Nanobody variants against a bacterial plasmid stabilization protein

The target is a plasmid stabilization protein from bacteria, and the binder is a nanobody of 116 residues. The site spans a helical surface of the target and a neighbouring strand. All structures and binding outcomes here come from prediction, and none has been measured.

Target sequence: MNWQVRYTKTFYKELAKIPEKVRQQIEEFAFGYTTKENPFGAGKVEKLKGYDDFYKVRFGSYRLGLRIDQENQVIEFRRVRHRQDIYRKFP

Starting nanobody sequence: QLQLVESGGGLVQAGGSLRLSCTASGSTYEMGWFRQGPGKEREFVAVIDWEDGEAYYVDSVKGRFTISRDNAKNTLYLQMNSLKSEDTAVYYCAAGKSYNSGFDYWGKGTRVTVSS

The predicted pose of the binder on its target:
């Protein structure tokens, strides 16, 4: 059973600015088929403290912000920013 | 089964232009262009929002490439201007068949070679 996947406009805007080497790793996660099969399979998705459905994934100095609705099996790619900046507007 | 067929690739001189097309065999939701250069991983080039048509581009192509679509023909376009040797790649069309499907379907690609 595959997860439903959404990408926000903010995610696309921020992804476009990510340096090539780290961007390739983020794109493999975001656009690859294995994430749709099991987003938790690699063990890199970390839940944010104090929130029920917001998660992060680490890519070097960058953080990918996700909303994951496990009940409905929806993963939403919301933001990707440098670790120093991401928590200003994520969630 | 959704099929995507790219066309429009070829050999072009630096500074030149090409227009890529991608025709889908049925309705799509998300569509975009990706590319894979020699010895590199496949990378994001451009995505167009199916509902409002807003386009997003990797920084290296902004101002030079334009993504667009023709809903009546189920066809996605990439207008590539001011081409550089670094744009040499196989260009892939990608699409999802429904809301929340992501990019499940990929074309076989069309080769673009930019000569100096």
């Amino acid at each position: 059973m595959n997860w439903q996947v959404r990408y926000t406009k903010t995610f696309y805007k921020e992804l476009a600015k990510i340096p090539e080497k780290v961007r390739q790793q983020i794109e493999e996660f975001a656009f690859g088929y294995t994430t749709k099969e099991n987003p938790f399979g690699a063990g890199k998705v970390e839940k944010l403290k104090g929130y029920d459905d917001f998660y992060k994934v680490r890519f070097g100095s960058y953080r990918l912000g996700l909303r994951i609705d496990q009940e409905n099996q929806v993963i939403e790619f919301r933001r990707v920013r440098h670790r120093q900046d991401i928590y200003r507007k994520f969630p | 089964q959704l099929q995507l067929v790219e066309s429009g690739g070829g050999l072009v001189q630096a500074g030149g232009s090409l227009r890529l097309s991608c025709t889908a065999s049925g309705s799509t939701y998300e569509m975009g262009w990706f590319r894979q250069g020699p010895g590199k991983e496949r990378e994001f080039v451009a995505v167009i929002d199916w509902e409002d048509g807003e386009a997003y581009y990797v920084d290296s192509v902004k101002g030079r490439f334009t993504i667009s679509r023709d809903n009546a023909k189920n066809t996605l376009y990439l207008q590539m201007n001011s081409l550089k040797s670094e744009d040499t790649a196989v260009y892939y069309c990608a699409a999802g068949k429904s809301y929340n499907s992501g990019f499940d379907y990929w074309g076989k690609g069309t080769r673009v070679t930019v000569s100096s």

Numbering is sequential along each chain and follows no antibody scheme. On the target, the strand contributes Gln4, Val5, Arg6 and Tyr7. The helices present nonpolar surface at Tyr12, Leu15, Ala16 and Phe31, among charged residues that include Lys9, Lys13, Glu20, Arg23 and Lys36. The starting nanobody meets the helices largely through its framework and second binding loop (CDR2), while its third loop (CDR3) lies along the strand. Each candidate is made from, and compared with, the best design so far, called the reference.

The first candidate carries S101W in CDR3, and the predicted verdict is greatly reduced binding. The binder's Ser101 only brushes target Val5 and Lys36, and with tryptophan there the nanobody cannot be placed on the target with confidence. A plausible inference is that the loop runs too close to the strand to accommodate a large ring system. Serine stays.

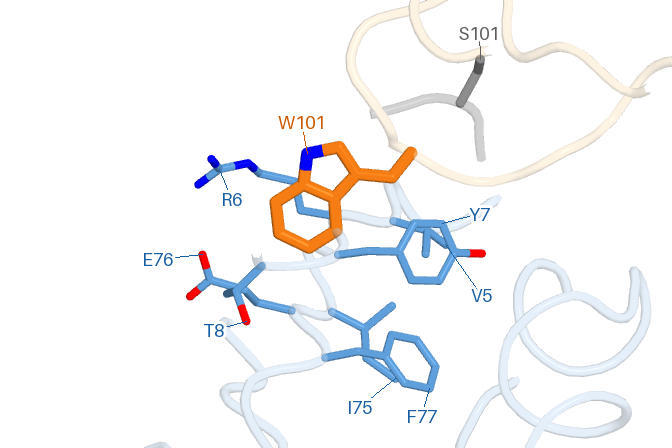
S101W is laid onto the reference pose near target Val5, Arg6 and Tyr7, with the old side chain in gray, the new one in orange and target residues in blue. Dashes in these pictures mark polar contacts in a single prediction; a bond that most other predictions lack is treated as absent in the text.

Should T28V be adopted in the first binding loop, the target is expected to be held far more weakly. The binder's Thr28 has no consistent contact with the target, yet the valine variant has no reliable bound position. The contacts do not explain this, though replacing a hydroxyl with a methyl might disturb the loop itself. The change is dropped.

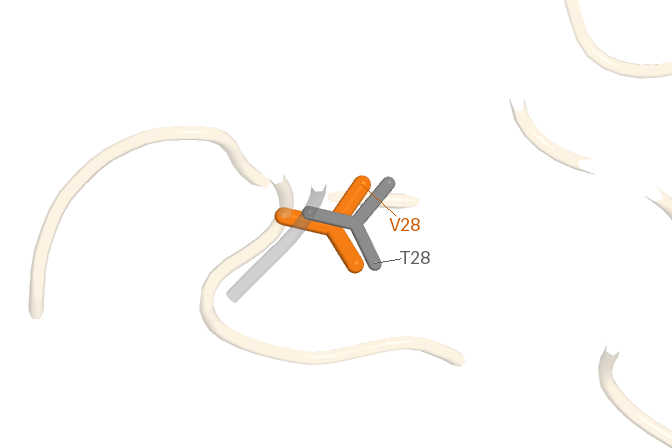
T28V is laid onto the reference pose, with no target residue near enough to be drawn.

According to the prediction, the Y99R variant binds the target far better than the reference. In CDR3, Tyr99 rests against target Arg6, and the arginine that replaces it does the same while bringing like charges together. Arginines can stack through their flat guanidinium groups, which may make the pairing tolerable, but the contacts do not account for so large a gain. This candidate becomes the reference.

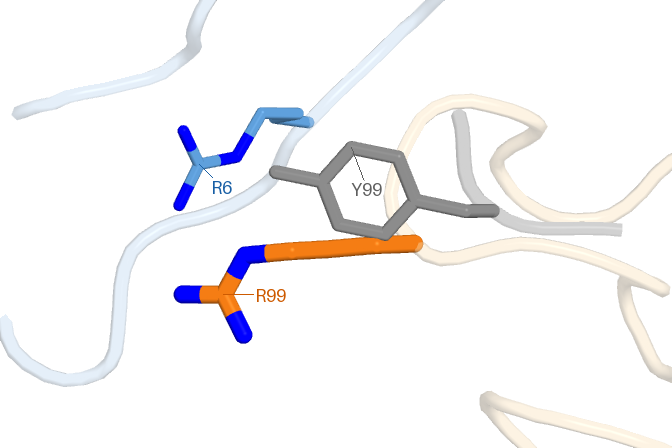
Y99R is shown beside target Arg6.

For the variant combining D49G and S98N, the modelled interface binds better. The binder's Asp49, at the start of CDR2, only grazes target Lys9, and glycine there makes no lasting contact. Position 98 in CDR3 has no steady partner as either serine or asparagine. The benefit may lie in loop shape, and it cannot be assigned to either change alone. Both are carried forward with Y99R.

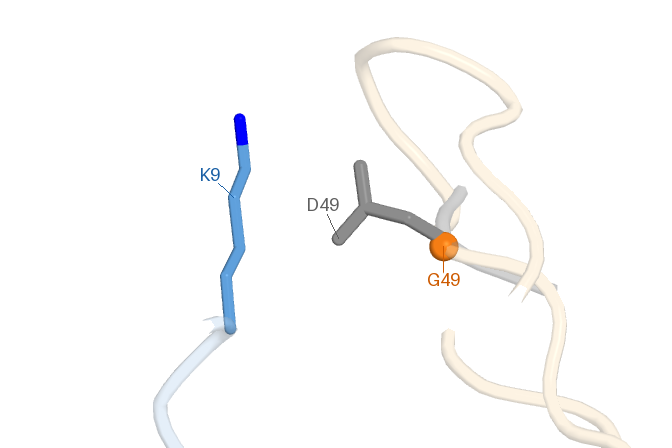
D49G is shown near target Lys9.

By the model's reckoning, the G102H variant is about as good a binder as the reference. Histidine keeps the backbone hydrogen bond that Gly102 in CDR3 makes with target Val5, lies against target Arg6 and Tyr7, and bonds to the Tyr7 backbone. Elsewhere, binder Arg42 and Arg99 gain hydrogen bonds, but binder Glu30 loses its hold on target Tyr12 and binder Glu43 approaches the like charge of target Glu27. Gains and losses may roughly cancel, and the reference keeps glycine.

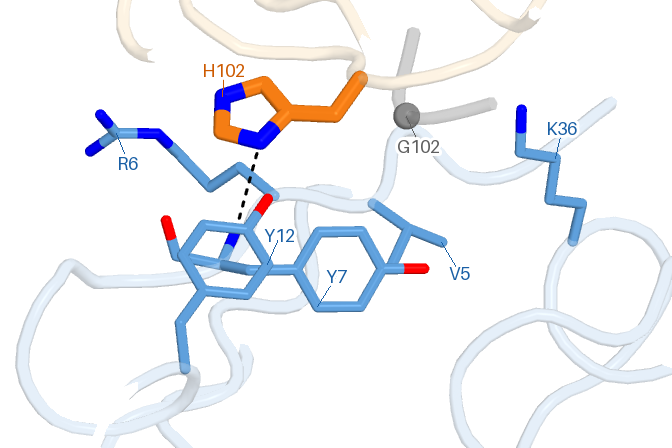
G102H is shown with target Val5, Arg6, Tyr7, Tyr12 and Lys36.

The computed verdict on E54Y is sharply reduced binding. Glu54 in CDR2 forms a salt bridge with target Lys9, whereas tyrosine leans against Lys9 and Tyr12. Binder Phe44 also gains contact with target Glu27. The added packing seems a poor exchange for a negative charge beside this lysine-rich helix, so Glu54 remains.

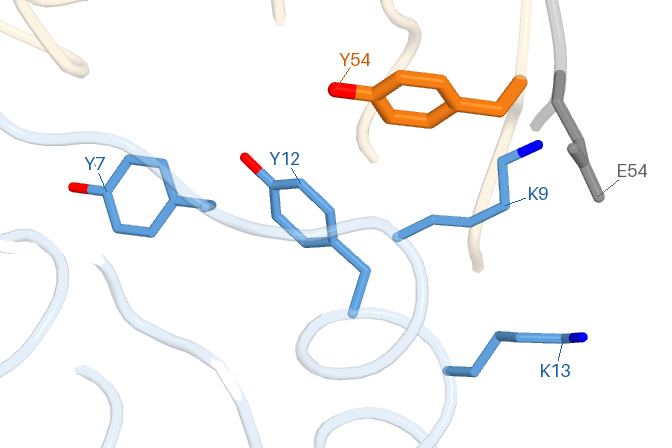
E54Y is shown with target Tyr7, Lys9, Tyr12 and Lys13.

Should Y56K be adopted, the predicted hold on the target will be much weaker. The binder's Tyr56, just past CDR2, lies across target Lys9, Tyr12 and Lys13, and the lysine variant finds no convincing way to dock. The likely reason is that it removes a broad aromatic surface and puts a positive charge among the target's lysines. The reference is unchanged.

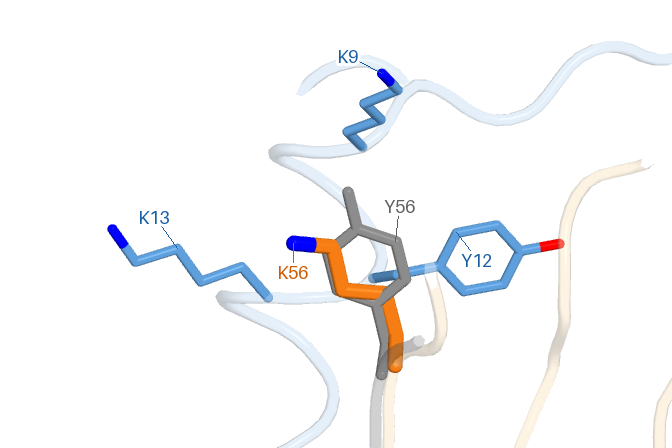
Y56K is shown with target Lys9, Tyr12 and Lys13.

The prediction has the R99W variant binding far worse than the reference. In this reference, the binder's Arg99 simply sits near the like charge of target Arg6. Tryptophan removes that apparent repulsion and settles against Arg6, so the contacts would suggest the opposite result. Both aromatic residues seen at this position fare much worse than arginine, for reasons that remain unclear. Arg99 is kept.

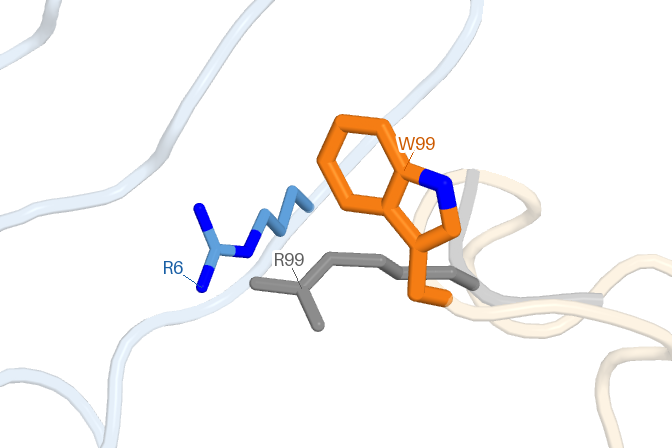
R99W is shown beside target Arg6.

With Y56R and S101V together, the interface is computed to bind far worse. In the reference, binder Tyr56 covers target Lys9, Tyr12 and Lys13, and binder Ser101 has a backbone hydrogen bond with target Lys36. The variant yields no trustworthy complex. Positive charge at 56 and extra bulk at 101 each echo an earlier loss, but their shares cannot be separated here, and neither change is kept.

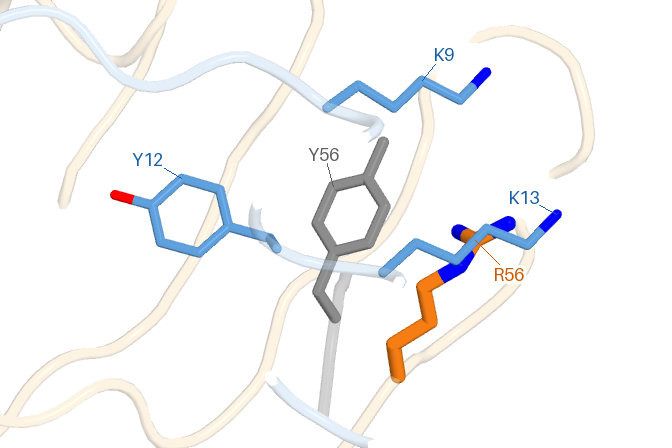
Y56R is shown with target Lys9, Tyr12 and Lys13.

By the model's reckoning, the G96R variant is a stronger binder than the reference. Gly96, near the start of CDR3, has no regular contact with the target, while arginine reaches the backbone of target Val5 with a hydrogen bond and lies against Tyr7. The loop's pairing also shifts: binder Ser101 takes over from Gly102 in bonding backbone to backbone with Val5, and gives up its bond with target Lys36. A long side chain with a hydrogen-donating tip appears well suited to an exposed strand edge beside an aromatic ring. G96R joins the reference.

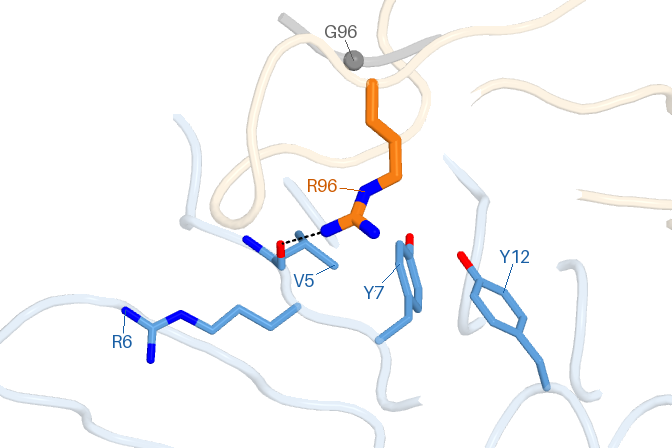
G96R is shown with target Val5, Arg6, Tyr7 and Tyr12.

The predicted verdict on Y56T with F103P is much reduced binding. The pair removes the binder's Tyr56 ring from the target helix and its Phe103 ring, in CDR3, from target Tyr7 and Phe31. No dependable bound arrangement remains. Lost aromatic packing is a likely cause, and proline may also distort the loop, but neither change is tested alone. Both rings stay.

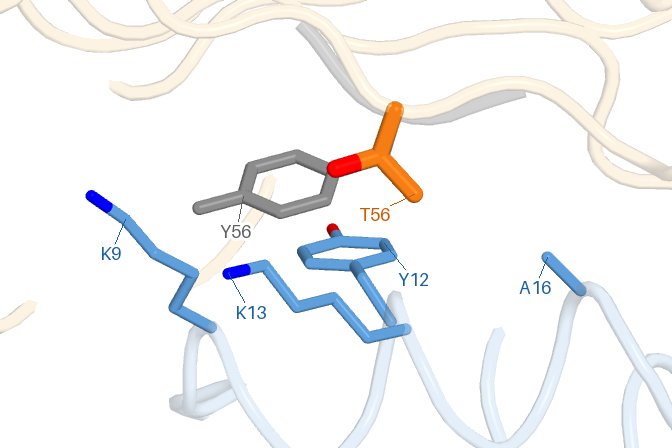
Y56T is shown with target Lys9, Tyr12, Lys13 and Ala16.

Should E54Y be adopted now that Arg96 is present, the target is predicted to be held more weakly. The salt bridge from binder Glu54 to target Lys9 again gives way to simple packing, and binder Phe44 loses contact with target Ala16. The penalty is less severe than before, but seeing it in both backgrounds supports the inference that the charge matters. The change is set aside.

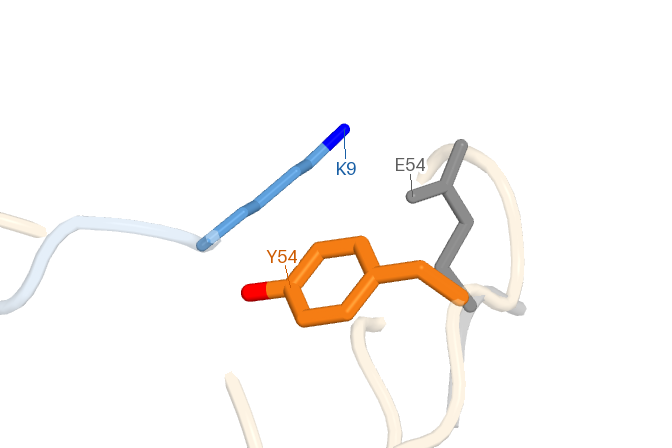
E54Y is shown beside target Lys9.

According to the prediction, the E54D variant binds about as well as the reference. Aspartate is shorter than glutamate by a methylene group but still forms the salt bridge with target Lys9. Together with the tyrosine results, this suggests that charge counts for more than exact reach at binder position 54. With no clear gain, the reference retains glutamate.

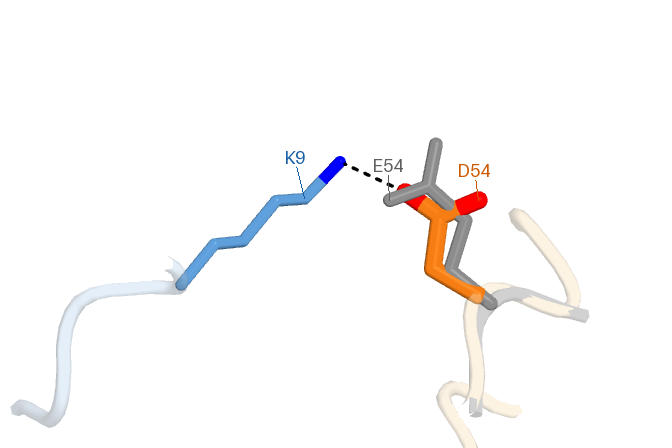
E54D is shown beside target Lys9.

For the R96W variant, the modelled interface binds far worse. The binder's Arg96 bonds to the target's Val5 backbone and rests on Tyr7, and with tryptophan the nanobody's placement becomes uncertain. A rigid, wide ring probably cannot follow the path that the flexible arginine takes to the strand. Arginine stays.

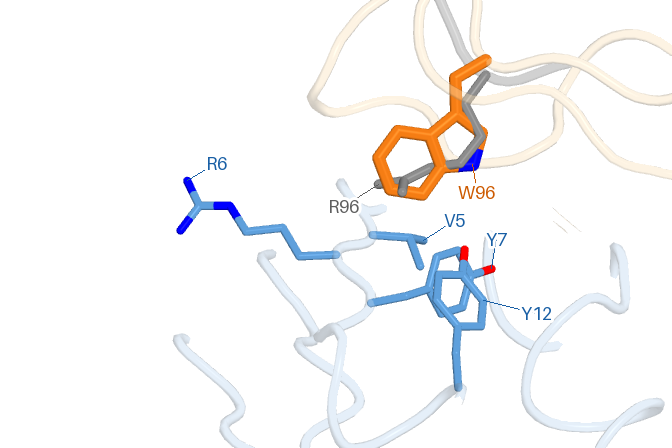
R96W is laid onto the reference pose near target Val5, Arg6, Tyr7 and Tyr12.

The model reckons the F103E variant a much weaker binder than the reference. The binder's Phe103 sits against target Tyr7 and Phe31, and glutamate in its place leaves no credible docking. Burying a carboxylate against those rings would cost it its water without offering a countercharge, which probably explains the loss. The change is not taken up.

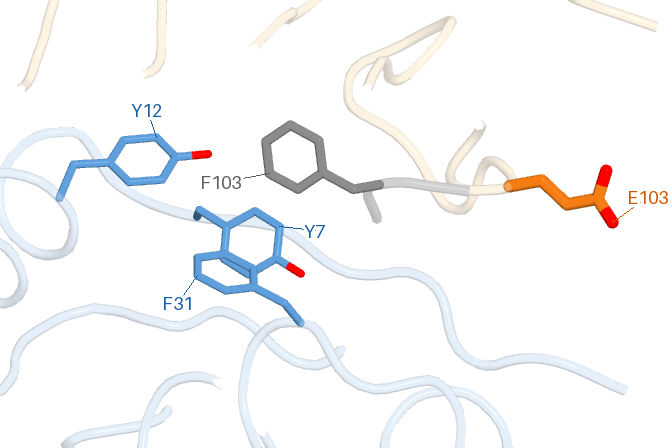
F103E is laid onto the reference pose near target Tyr7, Tyr12 and Phe31.

The computed verdict on F103Y is essentially unchanged binding. Tyrosine preserves the ring's contact with target Tyr7 and Phe31 and adds a hydrogen bond to target Tyr12. The ring appears to do the work, and the new bond may only repay the cost of taking a hydroxyl out of water. Phenylalanine remains in the reference.

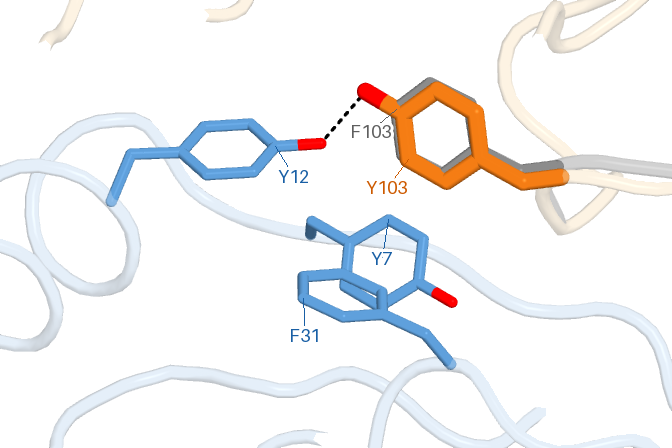
F103Y is shown with target Tyr7, Tyr12 and Phe31.

Should R96L and D104Q be adopted together in CDR3, the target is expected to be held far more weakly. Leucine still touches target Tyr7 but cannot make arginine's hydrogen bond to the Val5 backbone, and glutamine reduces Asp104's salt bridge with target Lys36 to a glancing contact. Binder Glu54 also loses its bridge to target Lys9, and the backbone pairing with Val5 moves from binder Ser101 back to Gly102. New packing, of binder Asn100 on target Arg6 and binder Phe103 on target Tyr12, apparently fails to make up for the polar losses. Neither change can be blamed alone, and neither is kept.

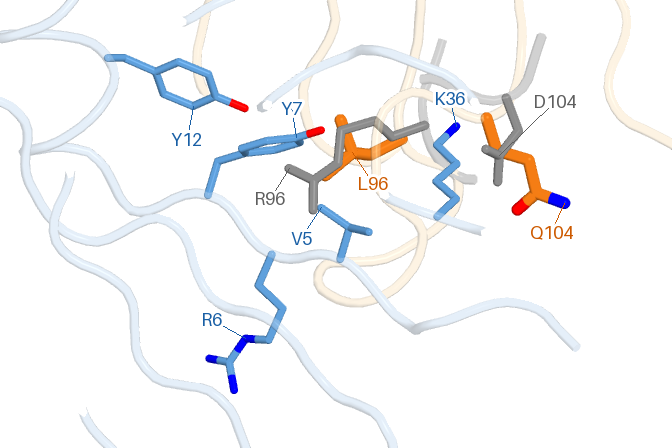
R96L and D104Q are shown with target Val5, Arg6, Tyr7, Tyr12 and Lys36.

The best design of the series carries D49G, G96R, S98N and Y99R. It is predicted to bind far better than the starting nanobody, and its interface is modelled with confidence.

Final nanobody sequence: QLQLVESGGGLVQAGGSLRLSCTASGSTYEMGWFRQGPGKEREFVAVIGWEDGEAYYVDSVKGRFTISRDNAKNTLYLQMNSLKSEDTAVYYCAARKNRNSGFDYWGKGTRVTVSS

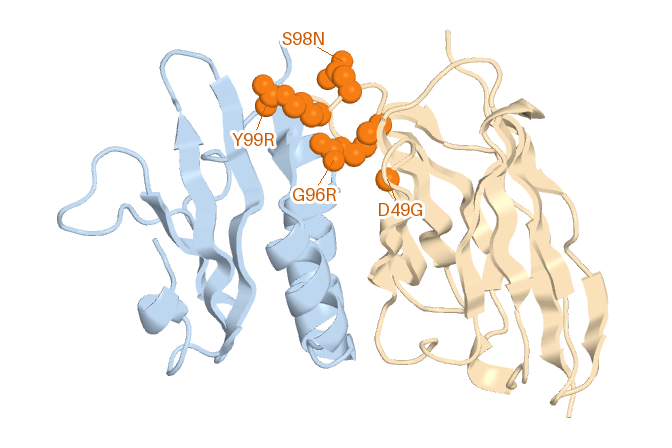
The final complex is shown with the target in pale blue, the binder in pale orange and the side chains that differ from the start as orange spheres.

Along the target's strand, the predictions favor a CDR3 that pairs its backbone with Val5, here through binder Asn100 and Ser101, and an arginine at 96 that reaches both the Val5 backbone and Tyr7. They prefer serine to tryptophan at 101, and arginine to an aromatic residue at 99 despite the nearby target Arg6. Binder Gly49 and Asn98 are supported only as a pair, and Thr28 is worth keeping although it has no steady contact.

Toward the helices, the predictions favor tyrosine at binder position 56 against target Lys9, Tyr12 and Lys13, phenylalanine or tyrosine at 103 against target Tyr7 and Phe31, and either acidic residue at 54 facing target Lys9. The final model also has salt bridges from binder Asp52, Asp104, Lys40 and Glu43 to target Lys9, Lys36, Glu20 and Arg23 respectively, along with packing by binder Phe34, Phe44 and Val47, though none of these is varied alone. The changes to avoid, by these predictions, are a positive charge at 56, an acid at 103, tryptophan at 96, 99 or 101, and giving up the salt bridge at 54 for more packing.